# Redesigning a nanobody against a DUF493 protein

The target was a DUF493 domain-containing protein from Bacteroidota.

Target sequence: MLSDEVKERLRQRLDQVHEWPSVYMFKFILEPDADRLEAVTALFPPEAERLRKYSTSGKYLSLTFTEVMMSAGDVVERYDRASAIPGLIVL

Starting nanobody, numbered sequentially: QVQLQESGGGLVQPGGSLRLSCAASGFTISNYWMNWVRQAPGEGREWVSSITGGEGNTYYADSVKGRFTIARDNVKNTLYLLMDSLKSDDTAVYYCARLRIQNSSHPREKNSWGQGTQVTVSS

Structure prediction before any mutation:
């Protein structure tokens, strides 16, 4: 879980560089694991567009979820929930 | 140069239907995520529906699933929202929008909005 200080700093940075609403791309890197994949996918509604790419060796999986986000706060909340999933690299 | 113009709003009874249109100029709509966003009086903006560039995948907010259909006509460069089974909660100004893609390598792209069209659902 992200601290309140980290969340507020992230919210401020998102507001500085992004306009809302926007089409936002959430990107993750992970070693493939069925439970981890299910956990991260469950964070996103069915309306989020999904793209999955394996690394050349097959050792890593890149996931992109693309969704219309209405505010920086909504984005921060999504990253906070993702932070509870071990083994996720957030890009 | 980018312009979006909505039309087709109006007053309708509960259970009624409307078709909203959004004529686009200055860009090709099939290359972009195109969106409907609505705003009820005194409320924040609410995302309603999207159609993606390229393949044209469609997405809907839970509040409108099964009742609304987003579509585009690539020849006329026009976006549509077909609204059925309208309820009083659907009363809002409906905006057509080309929304900026975040984390894109195109940092100068900005949101483009139409002026909106009023939909009022009332008996």
């Amino acid at each position: 879980m992200l601290s309140d200080e980290v969340k507020e700093r992230l919210r401020q940075r998102l507001d500085q560089v992004h306009e809302w609403p926007s089409v936002y791309m959430f990107k993750f890197i992970l070693e493939p694991d069925a439970d981890r994949l299910e956990a991260v996918t469950a964070l996103f509604p069915p309306e989020a567009e999904r793209l999955r790419k394996y690394s050349t060796s097959g050792k890593y999986l890149s996931l992109t979820f693309t969704e219309v986000m209405m505010s920086a706060g909504d984005v921060v909340e999504r990253y906070d929930r993702a932070s509870a999933i071990p083994g996720l690299i957030v890009l | 140069q980018v312009q979006l113009q909505e039309s087709g709003g109006g007053l309708v009874q509960p259970g009624g239907s409307l078709r909203l249109s959004c004529a686009a100029s200055g860009f090709t709509i099939s290359n972009y995520w195109m969106n409907w966003v609505r705003q009820a009086p005194g409320e924040g903006r609410e995302w309603v529906s999207s159609i993606t560039g390229g393949e044209g995948n469609t997405y809907y907010a839970d509040s409108v699933k099964g009742r609304f259909t987003i579509a585009r006509d690539n020849v006329k460069n026009t976006l549509y929202l077909l609204m059925d089974s309208l309820k009083s909660d659907d009363t809002a100004v409906y905006y057509c929008a080309r929304l900026r893609i975040q984390n894109s390598s195109h940092p100068r792209e900005k949101n483009s909005w139409g002026q909106g069209t009023q939909v009022t659902v009332s008996s």

All structures and changes in binding were predicted by computer, and none was measured.

## 1. W33L and T52N

The binder edits W33L in CDR1 and T52N in CDR2 were predicted to weaken binding. They shrank a large aromatic side chain and exchanged a hydroxyl for an amide. Neither this variant nor the starting nanobody could be placed reliably on the target, so no contacts explained the result. The starting sequence remained the working design.

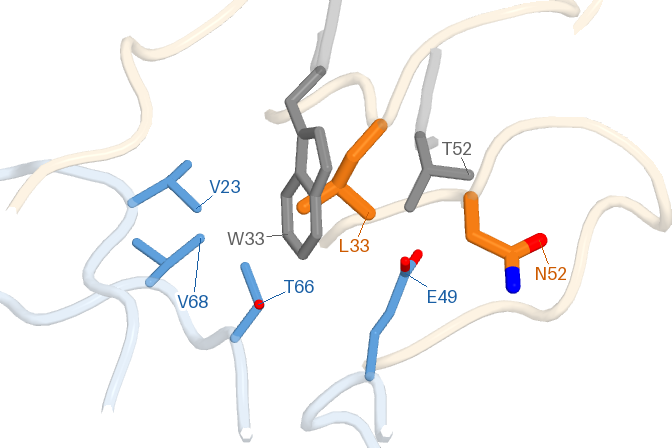
Binder edits W33L and T52N, with old side chains in gray, new ones in orange and target V23, E49, T66 and V68 in blue. The close-ups each come from a single predicted structure, whose polar contacts are dashed; the text follows the consensus of the predictions, so the two can differ.

## 2. I101L and N103S

After I101L and N103S in CDR3, the binder was predicted to hold the target about as tightly as the working design did. L101 lay against the hydrophobic target residues V23 and M25, while S103 found no lasting partner. The edits were not kept.

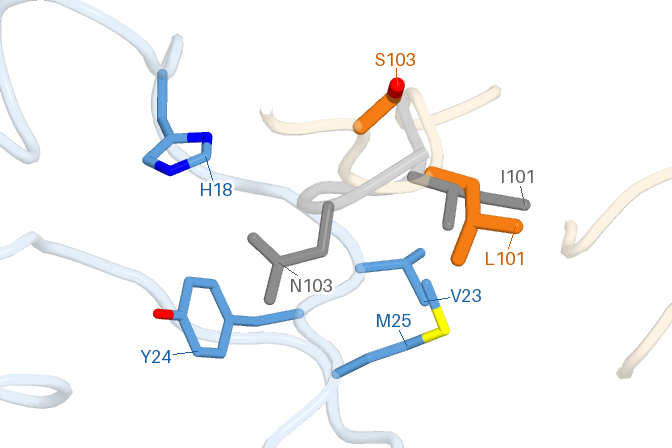
I101L and N103S, with target H18, V23, Y24 and M25.

## 3. S50K and R100Y

Swapping in S50K and R100Y left a weaker predicted binder. CDR2 gained a positive charge, and CDR3 traded one for an aromatic ring. The placement was too uncertain to suggest a cause, and both edits were dropped.

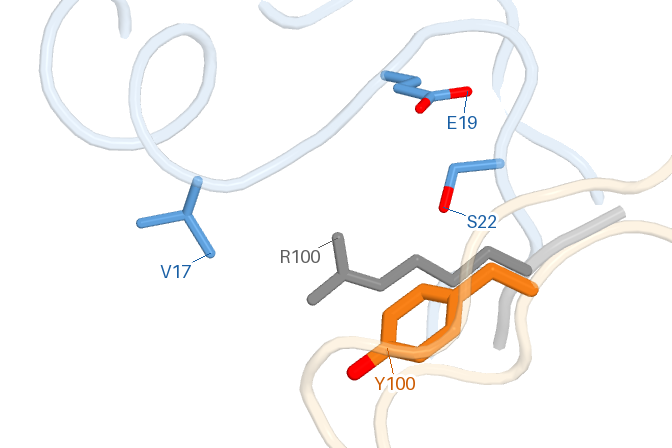
R100Y, with target V17, E19 and S22.

## 4. S50G and Q102R

When S50G and Q102R were introduced, computed binding declined. Glycine can loosen a backbone, and arginine brought a long, charged side chain to CDR3, but without a dependable complex neither could be blamed. The working design stood.

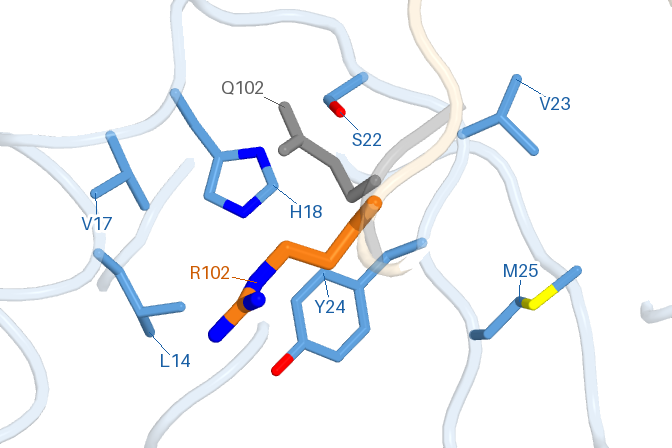
Q102R, with target H18, S22, V23, Y24 and M25.

## 5. N103S and N111K

Checked in silico, N103S with N111K looked like a downgrade and was set aside. One CDR3 amide became a small hydroxyl side chain and the other a positive one. How the variant met the target remained unresolved.

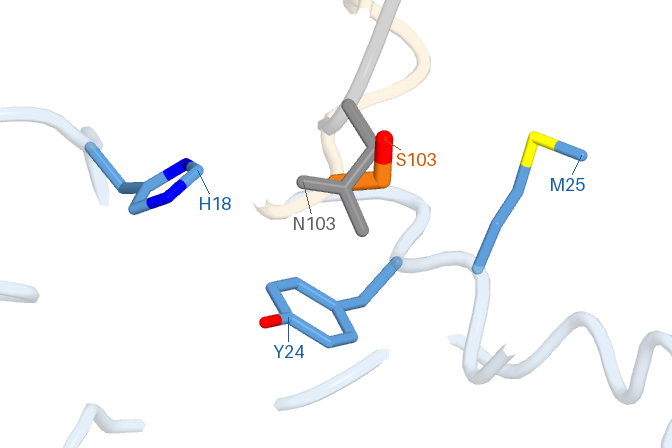
N103S, with target H18, Y24 and M25.

## 6. R100K and N111D

Predicted binding after R100K and N111D was weaker. The first edit preserved a positive charge in CDR3, and the second added a negative one. Again there were no trustworthy contacts to interpret, and the starting sequence was retained.

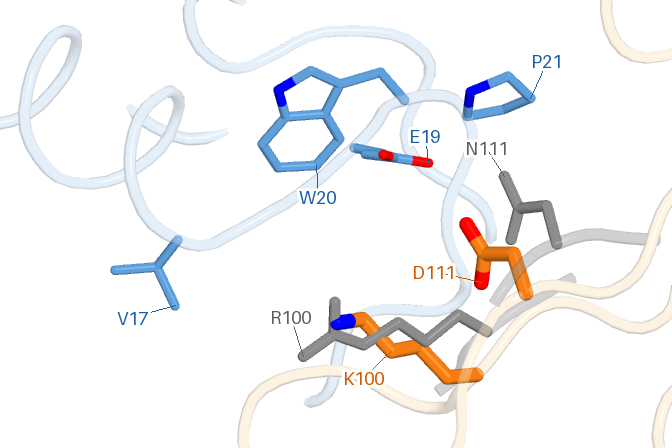
R100K and N111D, with target V17, E19, W20 and P21.

## 7. N31D and Q102I

N31D and Q102I were predicted to strengthen binding greatly, and this variant became the working design. A defined interface replaced the uncertain one. Binder I102 nestled against target H18, W20, S22 and Y24, while its backbone hydrogen-bonded to that of target V23 and M25.

Isoleucine is hydrophobic and favors extended backbones, so it plausibly suited both the aromatic patch and pairing with the target strand. D31 in CDR1 made no consistent contact, which pointed toward Q102I, although the edits were not tested separately.

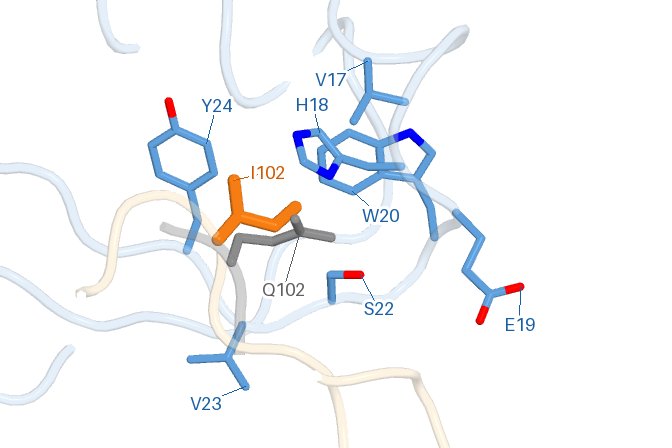
Q102I, with target H18, W20, S22, V23 and Y24.

## 8. T52N and E55N

After T52N and E55N in CDR2, the modelled binder held on more tightly, and both edits were carried forward. T52 had only grazed target E49, and E55 had lacked a stable partner. Each asparagine now hydrogen-bonded to E49, although binder S104 lost its packing against target M25. Amides can donate hydrogen bonds to a carboxylate, whereas glutamate tends to repel one, a likely reason the pair suited this site.

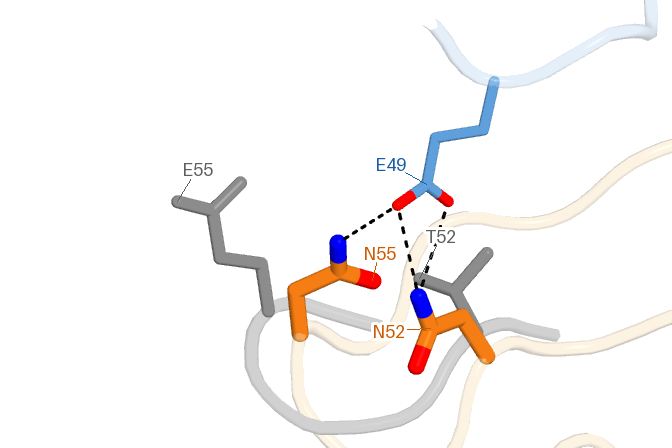
T52N and E55N, with target E49.

## 9. Y59F and L99F

Substituting Y59F in CDR2 and L99F in CDR3 gave a weaker predicted binder, which was discarded. F59 still rested on target E47 and E49 but lacked the hydroxyl that had bonded to E49. F99 reached target V23 as well as P21 and S22.

Elsewhere, binder N111 gained a hydrogen bond to target S22, while binder W47 and N103 lost their packing on target E47 and M25, respectively. The losses apparently outweighed the gains.

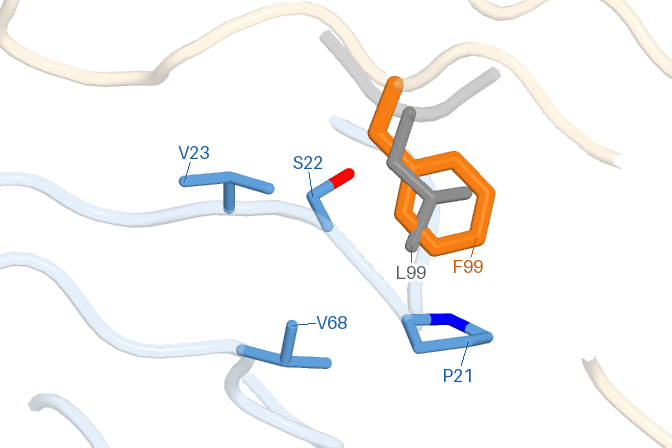
L99F, with target P21, S22, V23 and V68.

## 10. N52T and S105P

When N52T and S105P were introduced, predicted binding held steady, and the working design stayed as it was. Binder positions 52 and 55 lost their hydrogen bonds to target E49. In CDR3, S105 had brushed target K27, and P105 brushed M25 too.

New contacts may have compensated: binder N57 bonded to target E49, binder N111 bonded to target S22, and binder W33 packed against target V68.

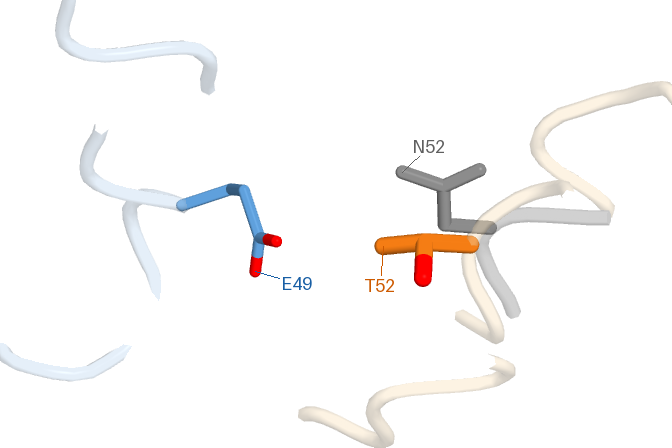
N52T, with target E49.

## 11. Y59W and I101V

In silico, Y59W with I101V looked like a step down and was not adopted. W59 kept the packing on target E47 and E49 but exchanged the hydrogen bond to E49 for one to the E47 backbone. V101 met target V23 and M25 as isoleucine had. The exchanged bond, the smaller hydrophobic side chain or both might have been responsible.

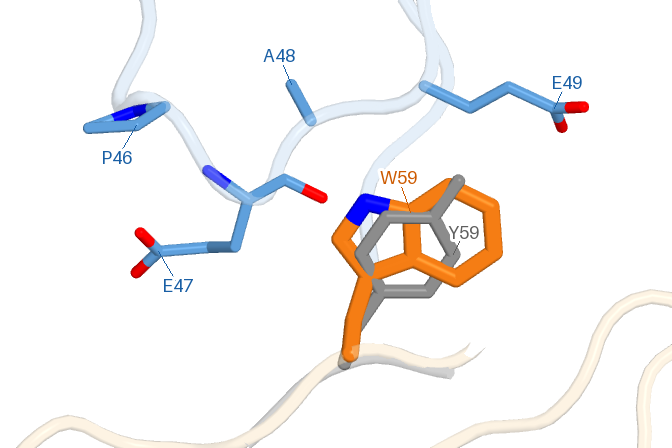
Y59W, with target P46, E47, A48 and E49.

## 12. W33N and I101F

Computed binding after W33N and I101F was far weaker, and the binder no longer had a reliable placement. W33 had covered target V23, E49 and T66, and I101 had lain on target V23 and M25. Asparagine may have been too small and polar to replace tryptophan, or phenylalanine too bulky for its site. Neither was kept.

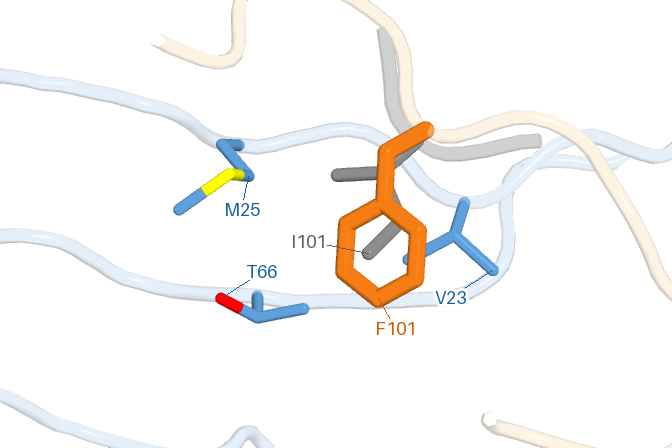
I101F, with target V23, M25 and T66.

## 13. R100N and I101L

R100N and I101L were predicted to weaken binding and were dropped. N100 preserved the backbone pairing with target V23, and L101 still packed against target V23 and M25. The contacts therefore did not explain the decline.

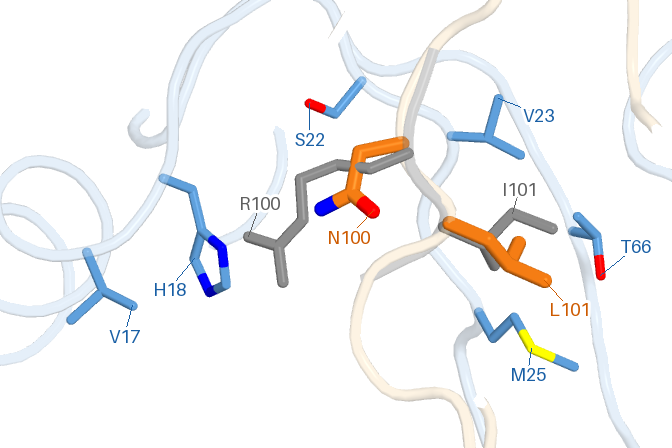
R100N and I101L, with target H18, S22, V23 and M25.

## 14. I101V and I102P

After I101V and I102P, the modelled binder held on far more loosely than the working design, which was retained. V101 only skimmed target V23. P102 packed against target H18, V23 and Y24 but lost W20, S22 and the backbone pairing with V23 and M25.

Binder R100 and N103 also lost their hydrogen bonds to that strand, and N103 left target Y24. Proline has no backbone NH to donate and fits strands poorly, so it probably disrupted the pairing, though valine may have contributed.

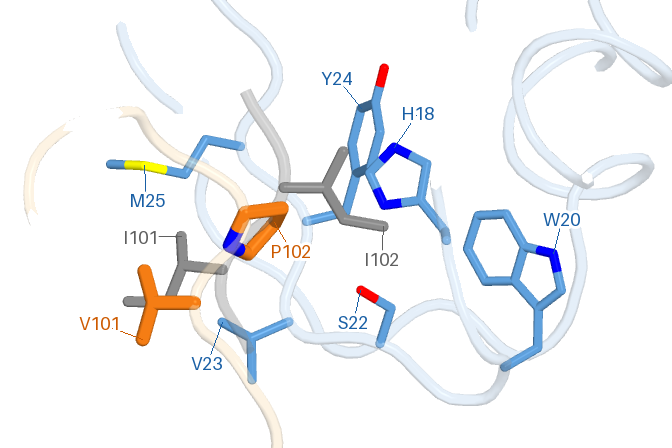
I101V and I102P, with target H18, W20, V23, Y24 and M25.

## 15. N55H and I102T

Swapping in N55H and I102T left a much weaker predicted binder, which was rejected. H55 lost the hydrogen bond to target E49. T102 kept its backbone pairing and its packing on target H18 and Y24, even adding a hydrogen bond to H18, but no longer packed on W20 or S22. Binder N103 lost its bonds to target K27 and L91.

Threonine branches like isoleucine but offers less hydrophobic surface, which may have compounded the loss in CDR2.

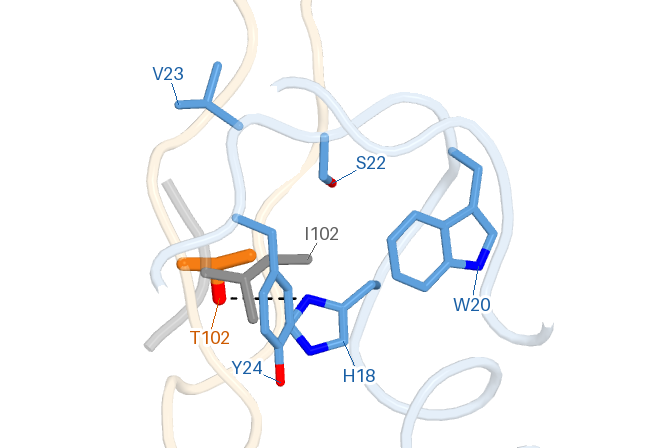
I102T, with target H18, W20, S22 and Y24.

## 16. N57G and L99V

When N57G and L99V were introduced, computed binding fell sharply, and neither was kept. G57 in CDR2 gave up a faint contact with target E49, and the shorter V99 no longer rested on target P21 and S22.

The binder shifted, with W47 moving from target E47 to P21 and Y59 gaining contacts with target V68 and the E47 backbone. Binder W33 lost target E49, and binder R45 lost its bond to the backbone of target W20. L99 may have helped seat the binder, although glycine could also have unsettled CDR2.

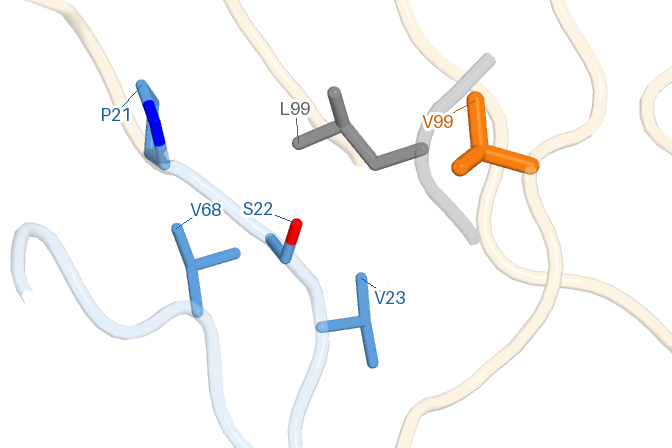
L99V, with target P21, S22, V23 and V68.

## 17. S105P and N111Q

Checked computationally, S105P with N111Q looked like an upgrade, and both entered the working design. Whereas S105 had scarcely reached target K27, P105 packed against target M25. Q111 kept asparagine's hydrogen bond to the backbone of target P21, and added a bond to target S22 and packing on E19.

Glutamine's extra methylene probably extended the amide's reach, while proline offered a nonpolar ring. S105P had also appeared in neutral variant 10, but never alone, so its share was unknown.

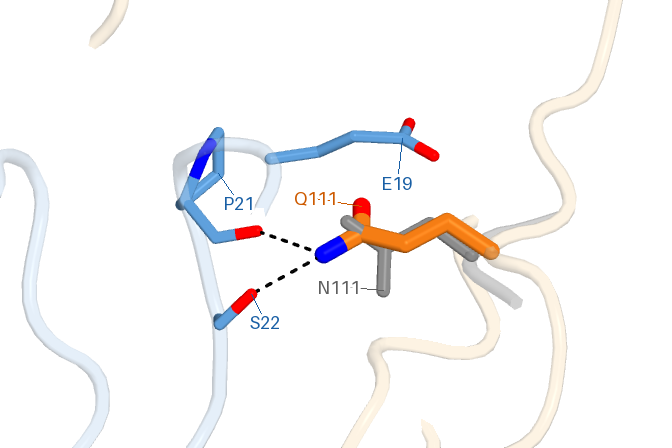
N111Q, with target E19, P21 and S22.

## 18. Y59F and S104F

Predicted binding after Y59F and S104F was much weaker, and the working design stood. F59 again lost the hydrogen bond to target E49. In CDR3, F104 packed on target M25, where serine had lightly touched M25 and K27, but binder N103 lost its bonds to target K27 and L91. The bulky ring may have gained its contact at its neighbor's expense.

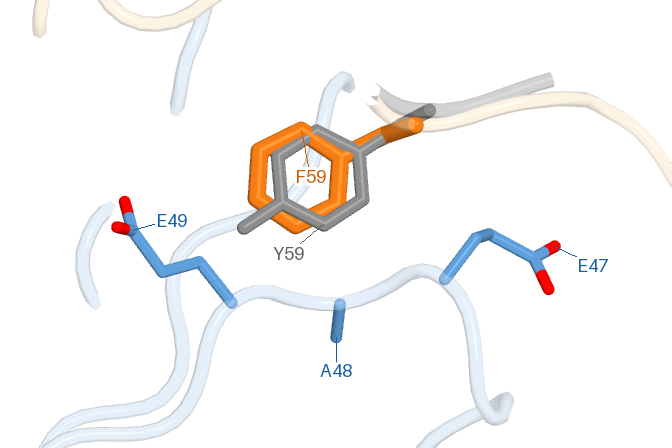
Y59F, with target E47, A48 and E49.

## 19. N52T and I102S

N52T and I102S were predicted to weaken binding greatly and were discarded. Binder positions 52 and 55 both stopped bonding to target E49. S102 kept the backbone pairing and hydrogen-bonded to target S22, but packed only on H18 and Y24. Binder N103 and Q111 lost bonds to target L91 and S22, respectively.

Since N52T had been tolerated in variant 10, lost hydrophobic packing at 102 seemed the likelier cause, though the backgrounds differed.

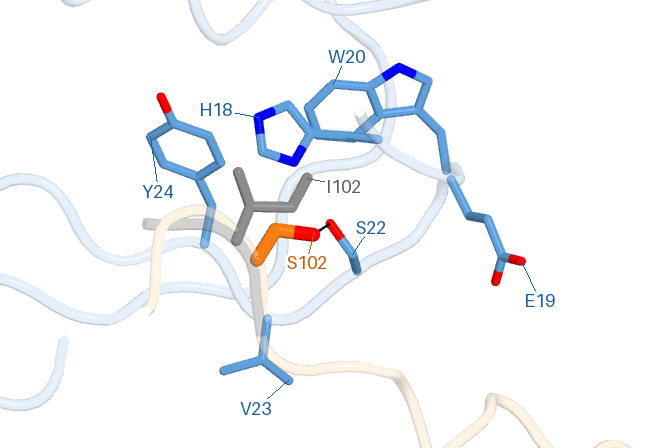
I102S, with target H18, W20, S22 and Y24.

## The final design and the target's preferences

Variant 17 was the best design, with far stronger predicted binding than the start. It carried N31D, T52N, E55N, Q102I, S105P and N111Q.

Final sequence: QVQLQESGGGLVQPGGSLRLSCAASGFTISDYWMNWVRQAPGEGREWVSSINGGNGNTYYADSVKGRFTIARDNVKNTLYLLMDSLKSDDTAVYYCARLRIINSPHPREKQSWGQGTQVTVSS

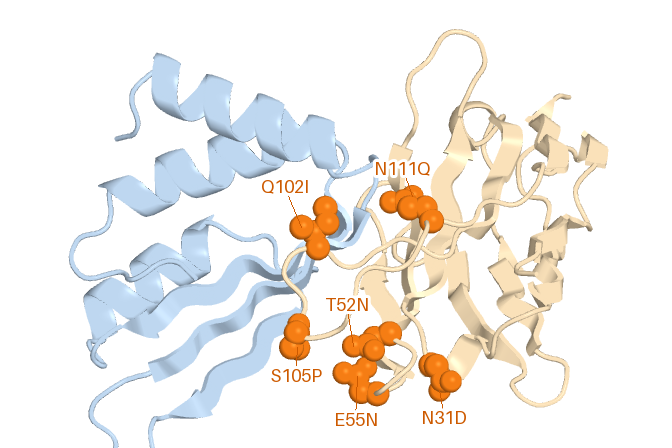
The final complex, with the target in pale blue, the binder in pale orange and side chains that differ from the start as orange spheres.

Because edits came in pairs, preferences at single positions remained inferences. The predictions favored a CDR3 whose backbone, through R100, I102 and N103, bonded along the target strand containing V23 and M25. A branched hydrophobic side chain at binder position 102 suited target H18, W20 and Y24. Binder L99, I101 and P105 supplied further nonpolar packing, N103 reached target L91, and the long amide of Q111 bonded to target P21 and S22.

Around target E49, the predictions favored neutral hydrogen-bond donors: binder N52, N55 and Y59. The binder's W33 and framework W47 and W113 added broad aromatic surfaces. Binder K65 formed a salt bridge with target E47, while binder D62 left a like charge near E47, with untested effect.

The predictions disfavored variants with proline or a small polar residue at binder position 102, loss of the Y59 hydroxyl, replacement of W33, larger or smaller side chains at 99 and 101, or a bulky ring at 104.